The target is an N-acetylglutamate synthase-like acetyltransferase of the GNAT family, from Oikeobacillus pervagus. The site combines a loop with neighbouring helices, where acidic side chains border a hydrophobic patch.

Target sequence: MLKTIRKASEKDVDRIMKFLQEAKVSTADVDSQLHPFLLLESDNGEVLATLGIHMQEGKGLLRSLVISPCVEQYEVVALFREAFKFAVEERLEKIYLYTKLNSAVDFFHLLGFQKVDVDDSPSFVKSYKQFSEAILMEKSFSV

The binder is an antibody Fv, with residues numbered sequentially along each chain.

Starting design: VH: QVQLVQSGAEVKKPGASVKVSCKASGYTFTKYGISWVRQAPGQGLEWMGVISVRAPPQYAQKLQGRVTMTTDTSTSTAYMELRSLRSDDTAVYYCARSTLWGLDVWGQGTTVTVSS VL: DIQMTQSPSSLSASVGDRVTITCRASEDIMFFLSWYQQKPGKAPKLLIYAAIILHTGVPSRFSGSGSGTDFTLTISSLQPEDFATYYCQQRSLLHTFGQGTKLEIK

Predicted structure:
Amino acid sequence: MLKTIRKASEKDVDRIMKFLQEAKVSTADVDSQLHPFLLLESDNGEVLATLGIHMQEGKGLLRSLVISPCVEQYEVVALFREAFKFAVEERLEKIYLYTKLNSAVDFFHLLGFQKVDVDDSPSFVKSYKQFSEAILMEKSFSV
Amino acid sequence: QVQLVQSGAEVKKPGASVKVSCKASGYTFTKYGISWVRQAPGQGLEWMGVISVRAPPQYAQKLQGRVTMTTDTSTSTAYMELRSLRSDDTAVYYCARSTLWGLDVWGQGTTVTVSS
Amino acid sequence: DIQMTQSPSSLSASVGDRVTITCRASEDIMFFLSWYQQKPGKAPKLLIYAAIILHTGVPSRFSGSGSGTDFTLTISSLQPEDFATYYCQQRSLLHTFGQGTKLEIK
């Protein structure tokens, strides 16, 4: 099965919402005009993974990462690399993500993220903290 | 408790087919793939393929054309069928829950003996 | 096909020794590698994934390193229960295993 990564458009909103709902992830922020999404999709048009990017004041927050079970590790890495390219194109200084799992922390370290204190993060990033145990991670870009 | 329970041992003649079942419990079956791995007596692990509900199965190139992997989501059961059996297909056949990270839960194994 | 070559095929070591097992991929697989332990008559167990990350419940004496084509599993202080066969598995494409390394305790 051939899989491709692309930026979502308004045509993709219903497909993304359905995919997020099936994974029991919030659909409140699905709007391609306000918050870009990256999609991994199959050659028959099925959505296999999503990654949302919220941007404010030269910073980004990655949200709504959902990965179906047929996705391979190299495809997850490719999805994040496309997010990093997008971040550089948008001139973002830093991007952030929240995670609850210690095993995910180690994976994000391999992608160049580091743990940071939530209190040292931008106010919009703080406002997205959903759980007291959530771990905030940060990746910086050199420009 | 996450568990994979496989069907019992099989004795087959060359040219026959075998179908091994793998029943999952303790997790949401459709959120993970099932990989099949075999091990001939005294030999290493051989990856056979993987199946998940949102994609066609992927098979090891060596087995392409002889193997079929299916799932039944209503019973949370995966199946592996190997056709045109040969004596060198004698092995223990494992199913394992396939995650992004690896094969984290394994079935107990099913011994398949192919003898003339 | 991505071929995985383990070294050595077997080794003997004493309790308390530092043990190193290597795995080489025929092409670049980044960090898409897992390590498994298998004891006789048992199904394998996942030890390490993404080349370096310990699976839940694995003792800290186990560690993984490497990326690209060359990978290493290290046991820092060998214990009697570590007698087993160890397999690497690439998870880039078609998920092939190495041939295994049998670890015998003197």

All structures and binding effects here are computed predictions, not laboratory measurements. Binder residues are marked VH or VL, and other numbered residues belong to the target. Each variant is compared with the reference, the best design so far.

## VH Gly33Arg

VH Gly33, in CDR-H1, only grazes Pro69. Does VH Gly33Arg at least match the starting design?

Prediction: Yes, it surpasses it and becomes the reference.

The arginine forms a salt bridge with Glu72. That charge pairing probably outweighs the packing lost between VH Ser52 and Pro69, and between VH Arg54 and Phe19.

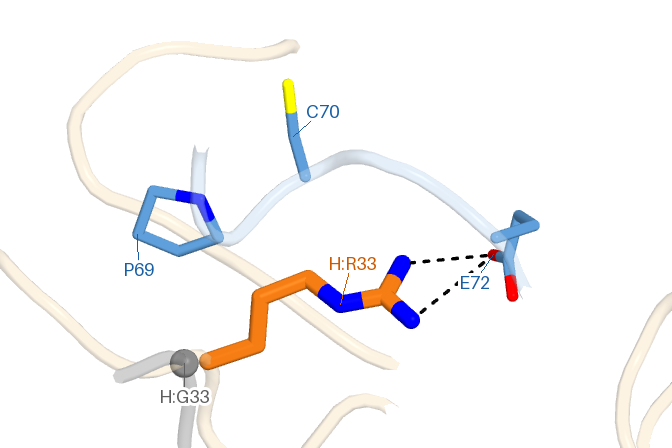
VH Gly33Arg, with the old residue gray, the new one orange, and target residues Pro69, Cys70 and Glu72 blue. The close-ups each come from a single predicted structure, whose polar contacts are dashed; some don't hold up in repeat predictions, and the text doesn't count them.

## VL Ile53Tyr

VL Ile53, in CDR-L2, rests against Asp106 and Phe107. What verdict would you give VL Ile53Tyr?

Prediction: Unfavourable; binding drops sharply.

The tyrosine touches Asp106 and Leu110, while VL Ile52 loses Leu110 and VH Leu100 loses Glu72. The ring may disturb the fit, despite new contacts such as a hydrogen bond from VL Tyr49 to Asp106.

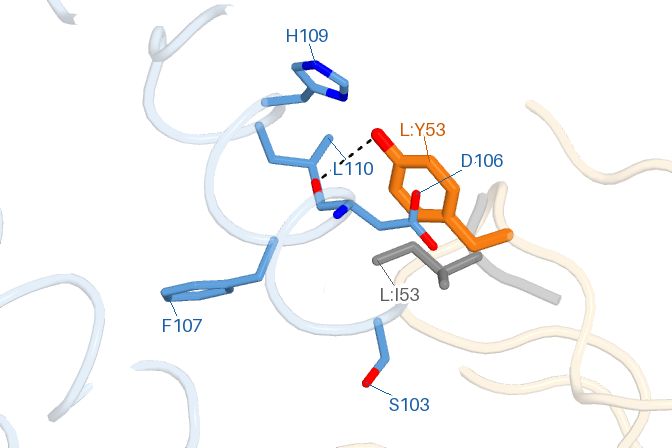
VL Ile53Tyr beside Asp106, Phe107 and Leu110.

## VL Ile53Leu

VL Ile53Leu moves a branch of the side chain that meets Asp106 and Phe107. Could it weaken the interaction?

Prediction: Yes, it likely does.

Leucine keeps Asp106 but loses Phe107, suggesting that shape matters here as well as hydrophobicity.

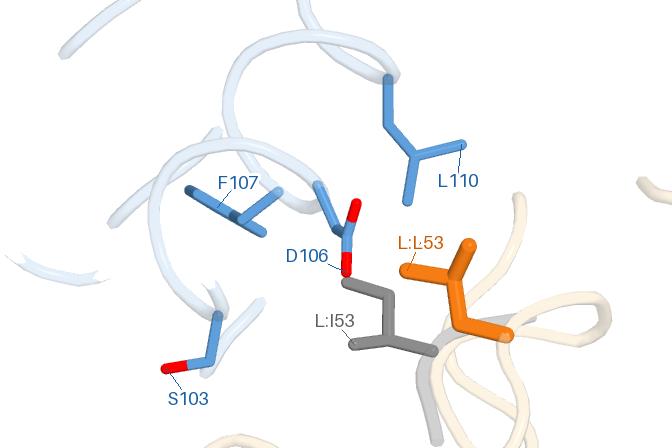
VL Ile53Leu near Asp106 and Phe107.

## VL Phe32Asn

VL Phe32, in CDR-L1, lies against Gln73, Tyr74 and Val77. Is VL Phe32Asn at least as good as the reference?

Prediction: No, it falls far short.

No reliable binding arrangement emerges. A small polar amide probably cannot replace the ring's broad contact with the helix.

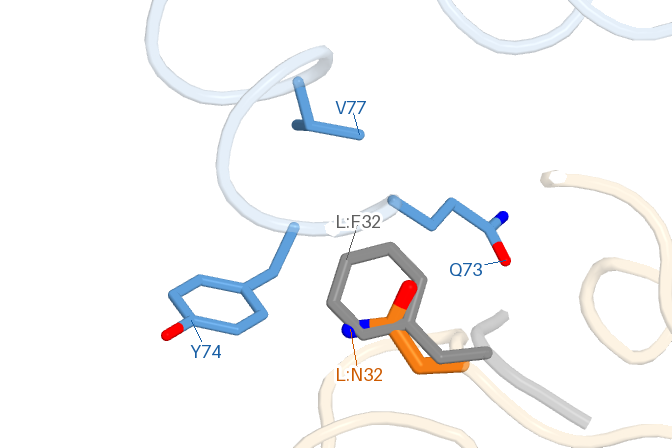
VL Phe32Asn with Gln73, Tyr74 and Val77.

## VL Phe32Trp

VL Phe32Trp enlarges the aromatic group facing Gln73, Tyr74 and Val77. What is your verdict?

Prediction: Unfavourable; binding falls steeply.

The modelled complex is too uncertain to read contacts from, but tryptophan may be too bulky for a space that suits phenylalanine.

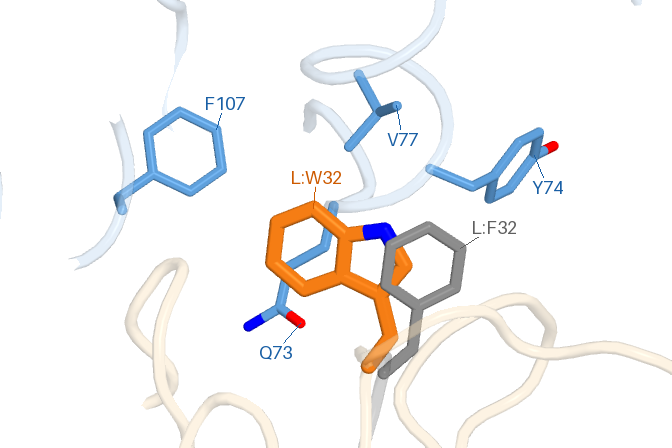
VL Phe32Trp beside Gln73, Tyr74, Val77 and Phe107.

## VL Ser92Val

VL Ser92, in CDR-L3, brushes Tyr74. Could VL Ser92Val weaken binding?

Prediction: Yes, weaker binding is expected.

Valine touches Tyr74 just as faintly, so the contacts do not explain the decline.

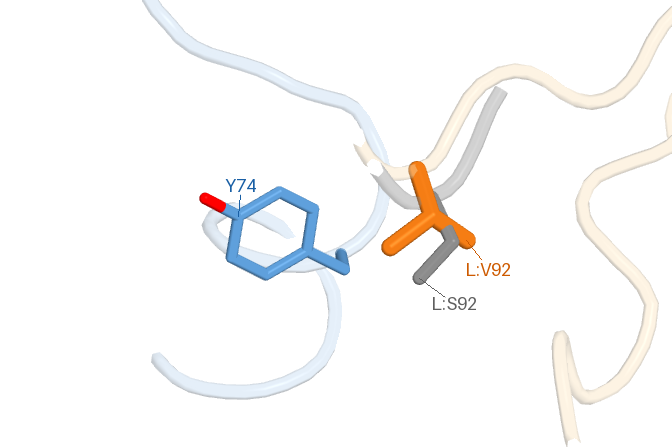
VL Ser92Val near Tyr74.

## VL Phe31Tyr and VL Arg91Gln

VL Phe31, in CDR-L1, nestles among Val77, Phe107 and Leu110, while VL Arg91, in CDR-L3, skims Glu72 and Gln73. Does combining VL Phe31Tyr with VL Arg91Gln clear the bar set by the reference?

Prediction: No, it misses by a wide margin.

The antibody's placement becomes uncertain. Burying a hydroxyl could be costly, as could removing a positive charge near Glu72, but neither mutation can be singled out.

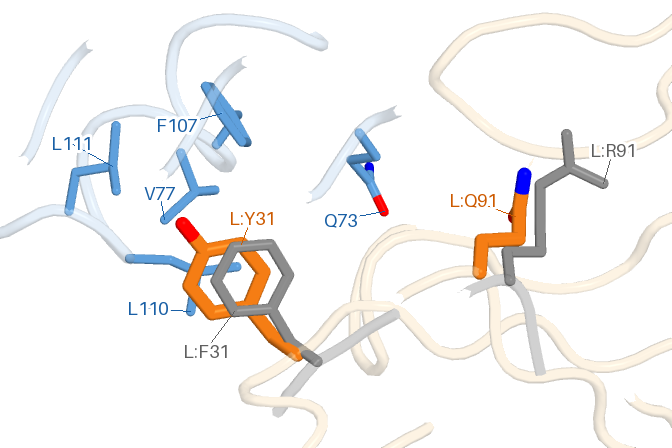
VL Phe31Tyr and VL Arg91Gln with Gln73, Val77, Phe107 and Leu110.

## VL Ile53His

VL Ile53His puts a polar ring where isoleucine meets Asp106 and Phe107. How would you judge it?

Prediction: Unfavourable; binding is much weaker.

There is no dependable structure to inspect. A flat, polar ring may be a poor substitute for isoleucine's compact hydrocarbon.

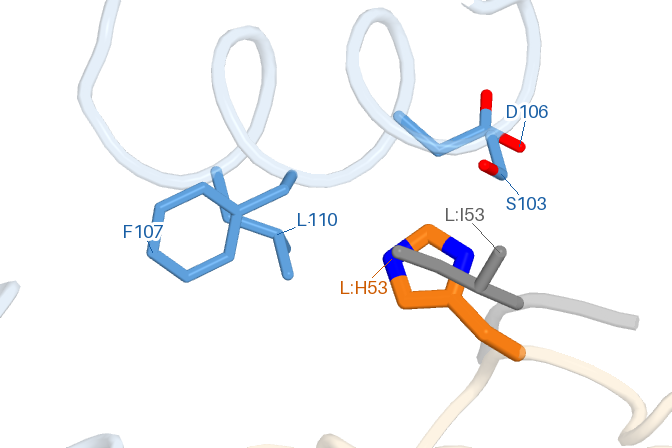
VL Ile53His near Asp106, Phe107 and Leu110.

## VH Leu103Met

VH Leu103, in CDR-H3, makes no consistent contact with the target. Could VH Leu103Met weaken the interaction?

Prediction: Unlikely; it should strengthen it, and this variant becomes the reference.

Methionine makes no lasting contact either, leaving the gain unexplained. An indirect effect on how the loop sits is possible.

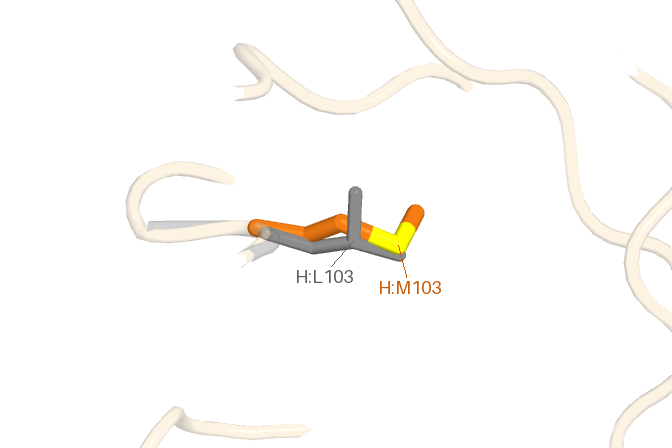
VH Leu103Met, with no target residue close enough to draw.

## VL Ser92Tyr

VL Ser92Tyr places a large ring where serine only just reaches Tyr74. Does it measure up to the reference?

Prediction: No, it falls far below it.

The tyrosine settles against Tyr74, but VL Met30 loses Val77. The added contact may come at the expense of the surrounding fit.

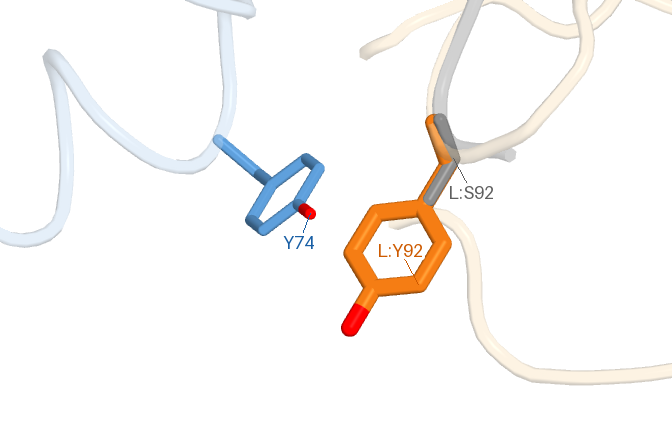
VL Ser92Tyr beside Tyr74.

## VL Ser92Ala

VL Ser92Ala removes the hydroxyl from the same serine at the edge of Tyr74. What verdict does it earn?

Prediction: Unfavourable; binding goes down sharply.

The faint contact with Tyr74 persists and offers no explanation. Since alanine adds no bulk, serine's hydroxyl may matter, perhaps in shaping the loop.

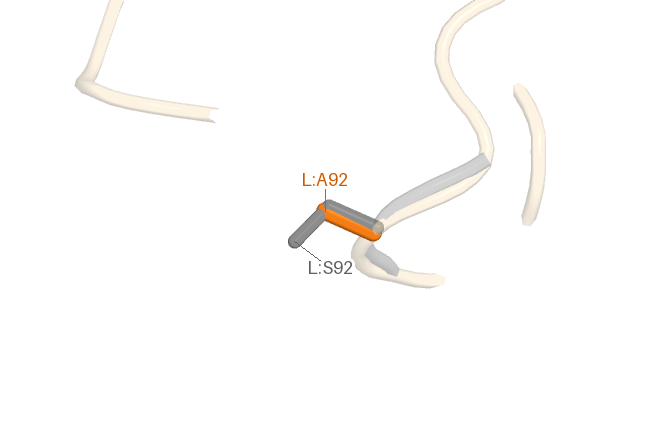
VL Ser92Ala, with no target residue near enough to show.

## VL Phe32Trp with VH Met103

The reference now carries VH Met103, and VL Phe32 still meets Gln73, Tyr74 and Val77. Could VL Phe32Trp weaken binding in this setting?

Prediction: Yes, it likely weakens it greatly.

Again the complex cannot be modelled with confidence, consistent with too little room for the larger side chain.

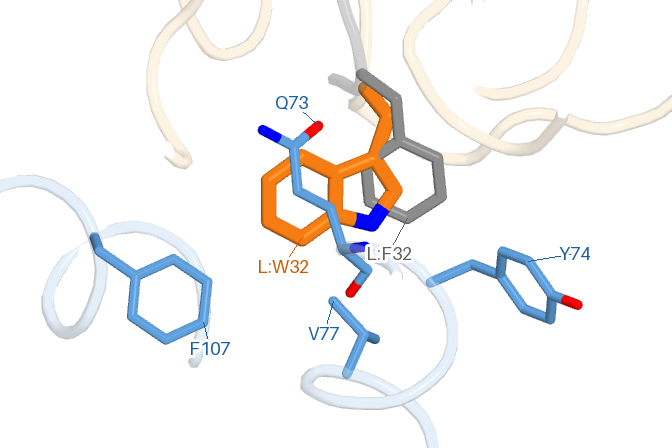
VL Phe32Trp with Gln73, Tyr74, Val77 and Phe107.

## VH Leu100Ala

VH Leu100, in CDR-H3, presses against Glu72, Gln73 and Val76, and its backbone hydrogen-bonds to Gln73. Is VH Leu100Ala at least the reference's equal?

Prediction: No, it falls far short.

Alanine keeps the Glu72 and Gln73 contacts and adds a backbone hydrogen bond with Val71, but loses Val76. Nearby, VH Arg33 trades its packing against Pro69 for Cys70, and VH Arg54 gains Cys70 and a salt bridge to Glu46. These additions apparently cannot replace leucine's hydrophobic reach.

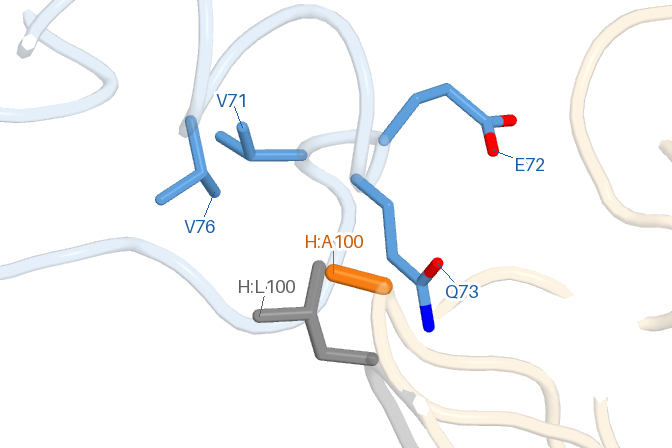
VH Leu100Ala with Val71, Glu72, Gln73 and Val76.

## VH Tyr32Val and VH Ala55Trp

VH Tyr32, in CDR-H1, lightly touches Pro69, and VH Ala55, in CDR-H2, sits against Cys70. What verdict would you give VH Tyr32Val together with VH Ala55Trp?

Prediction: Favourable; binding goes up, and both mutations join the reference.

The tryptophan spreads across Met1, Glu46, Leu48, Ser68, Pro69 and Cys70 and hydrogen-bonds to Glu46, while the valine only grazes Pro69. The broader contact is a plausible contributor, but neither mutation is tested alone, so the credit belongs to the pair.

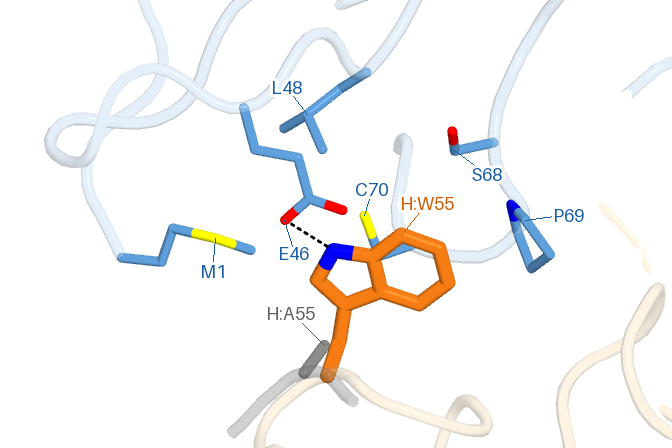
VH Ala55Trp with Met1, Glu46, Leu48, Ser68, Pro69 and Cys70.

## VL Ser92Leu

VL Ser92 now makes glancing contact with Glu72 and Tyr74. Could VL Ser92Leu weaken the interaction?

Prediction: Yes, it probably does.

Leucine leans on Tyr74 while VL Met30 loses Val77, as happens with tyrosine. Taken together, the substitutions suggest that this position prefers a small polar side chain.

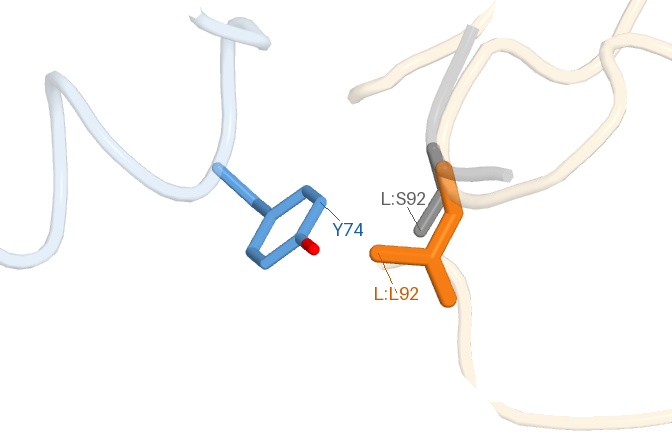
VL Ser92Leu beside Tyr74.

## The resulting design

The best design overall carries VH Tyr32Val, VH Gly33Arg, VH Ala55Trp and VH Leu103Met, with VL unchanged. It is predicted to bind far better than the start, and its interface is modelled with confidence.

Final design: VH: QVQLVQSGAEVKKPGASVKVSCKASGYTFTKVRISWVRQAPGQGLEWMGVISVRWPPQYAQKLQGRVTMTTDTSTSTAYMELRSLRSDDTAVYYCARSTLWGMDVWGQGTTVTVSS VL: DIQMTQSPSSLSASVGDRVTITCRASEDIMFFLSWYQQKPGKAPKLLIYAAIILHTGVPSRFSGSGSGTDFTLTISSLQPEDFATYYCQQRSLLHTFGQGTKLEIK

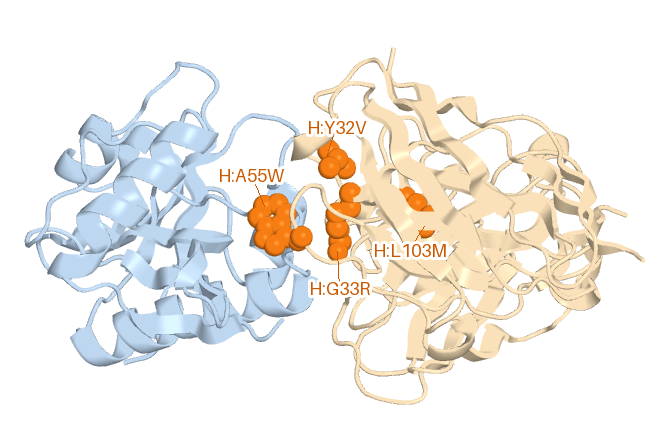
The whole final complex, with the target pale blue, the binder pale orange, and side chains that differ from the start as orange spheres.

## What this target wants

Around the target's loop, the predictions favour partners for the acidic residues. VH Arg33 forms a salt bridge with Glu72, which also hydrogen-bonds to VL His95, and VH Arg54 pairs with Glu46. They also favour the broad ring of VH Trp55 in company with VH Val32, and VH Met103 away from the contact surface.

Along the helices, they favour closely fitted hydrophobic side chains: VH Leu100 reaching Val76, VL Phe32 against Tyr74 and Val77, and VL Ile53 beside Asp106. VH Trp101, VL Met30, VL Phe31 and VL Ile52 complete the cover over Val77, Phe107 and Leu110.

The predictions argue against shortening VH Leu100, making VL Phe32 larger or small and polar, swapping VL Ile53 for leucine or a ring, and combining VL Phe31Tyr with VL Arg91Gln. They also favour keeping VL Ser92, where every replacement tried lowers predicted binding, even those that touch the target more closely.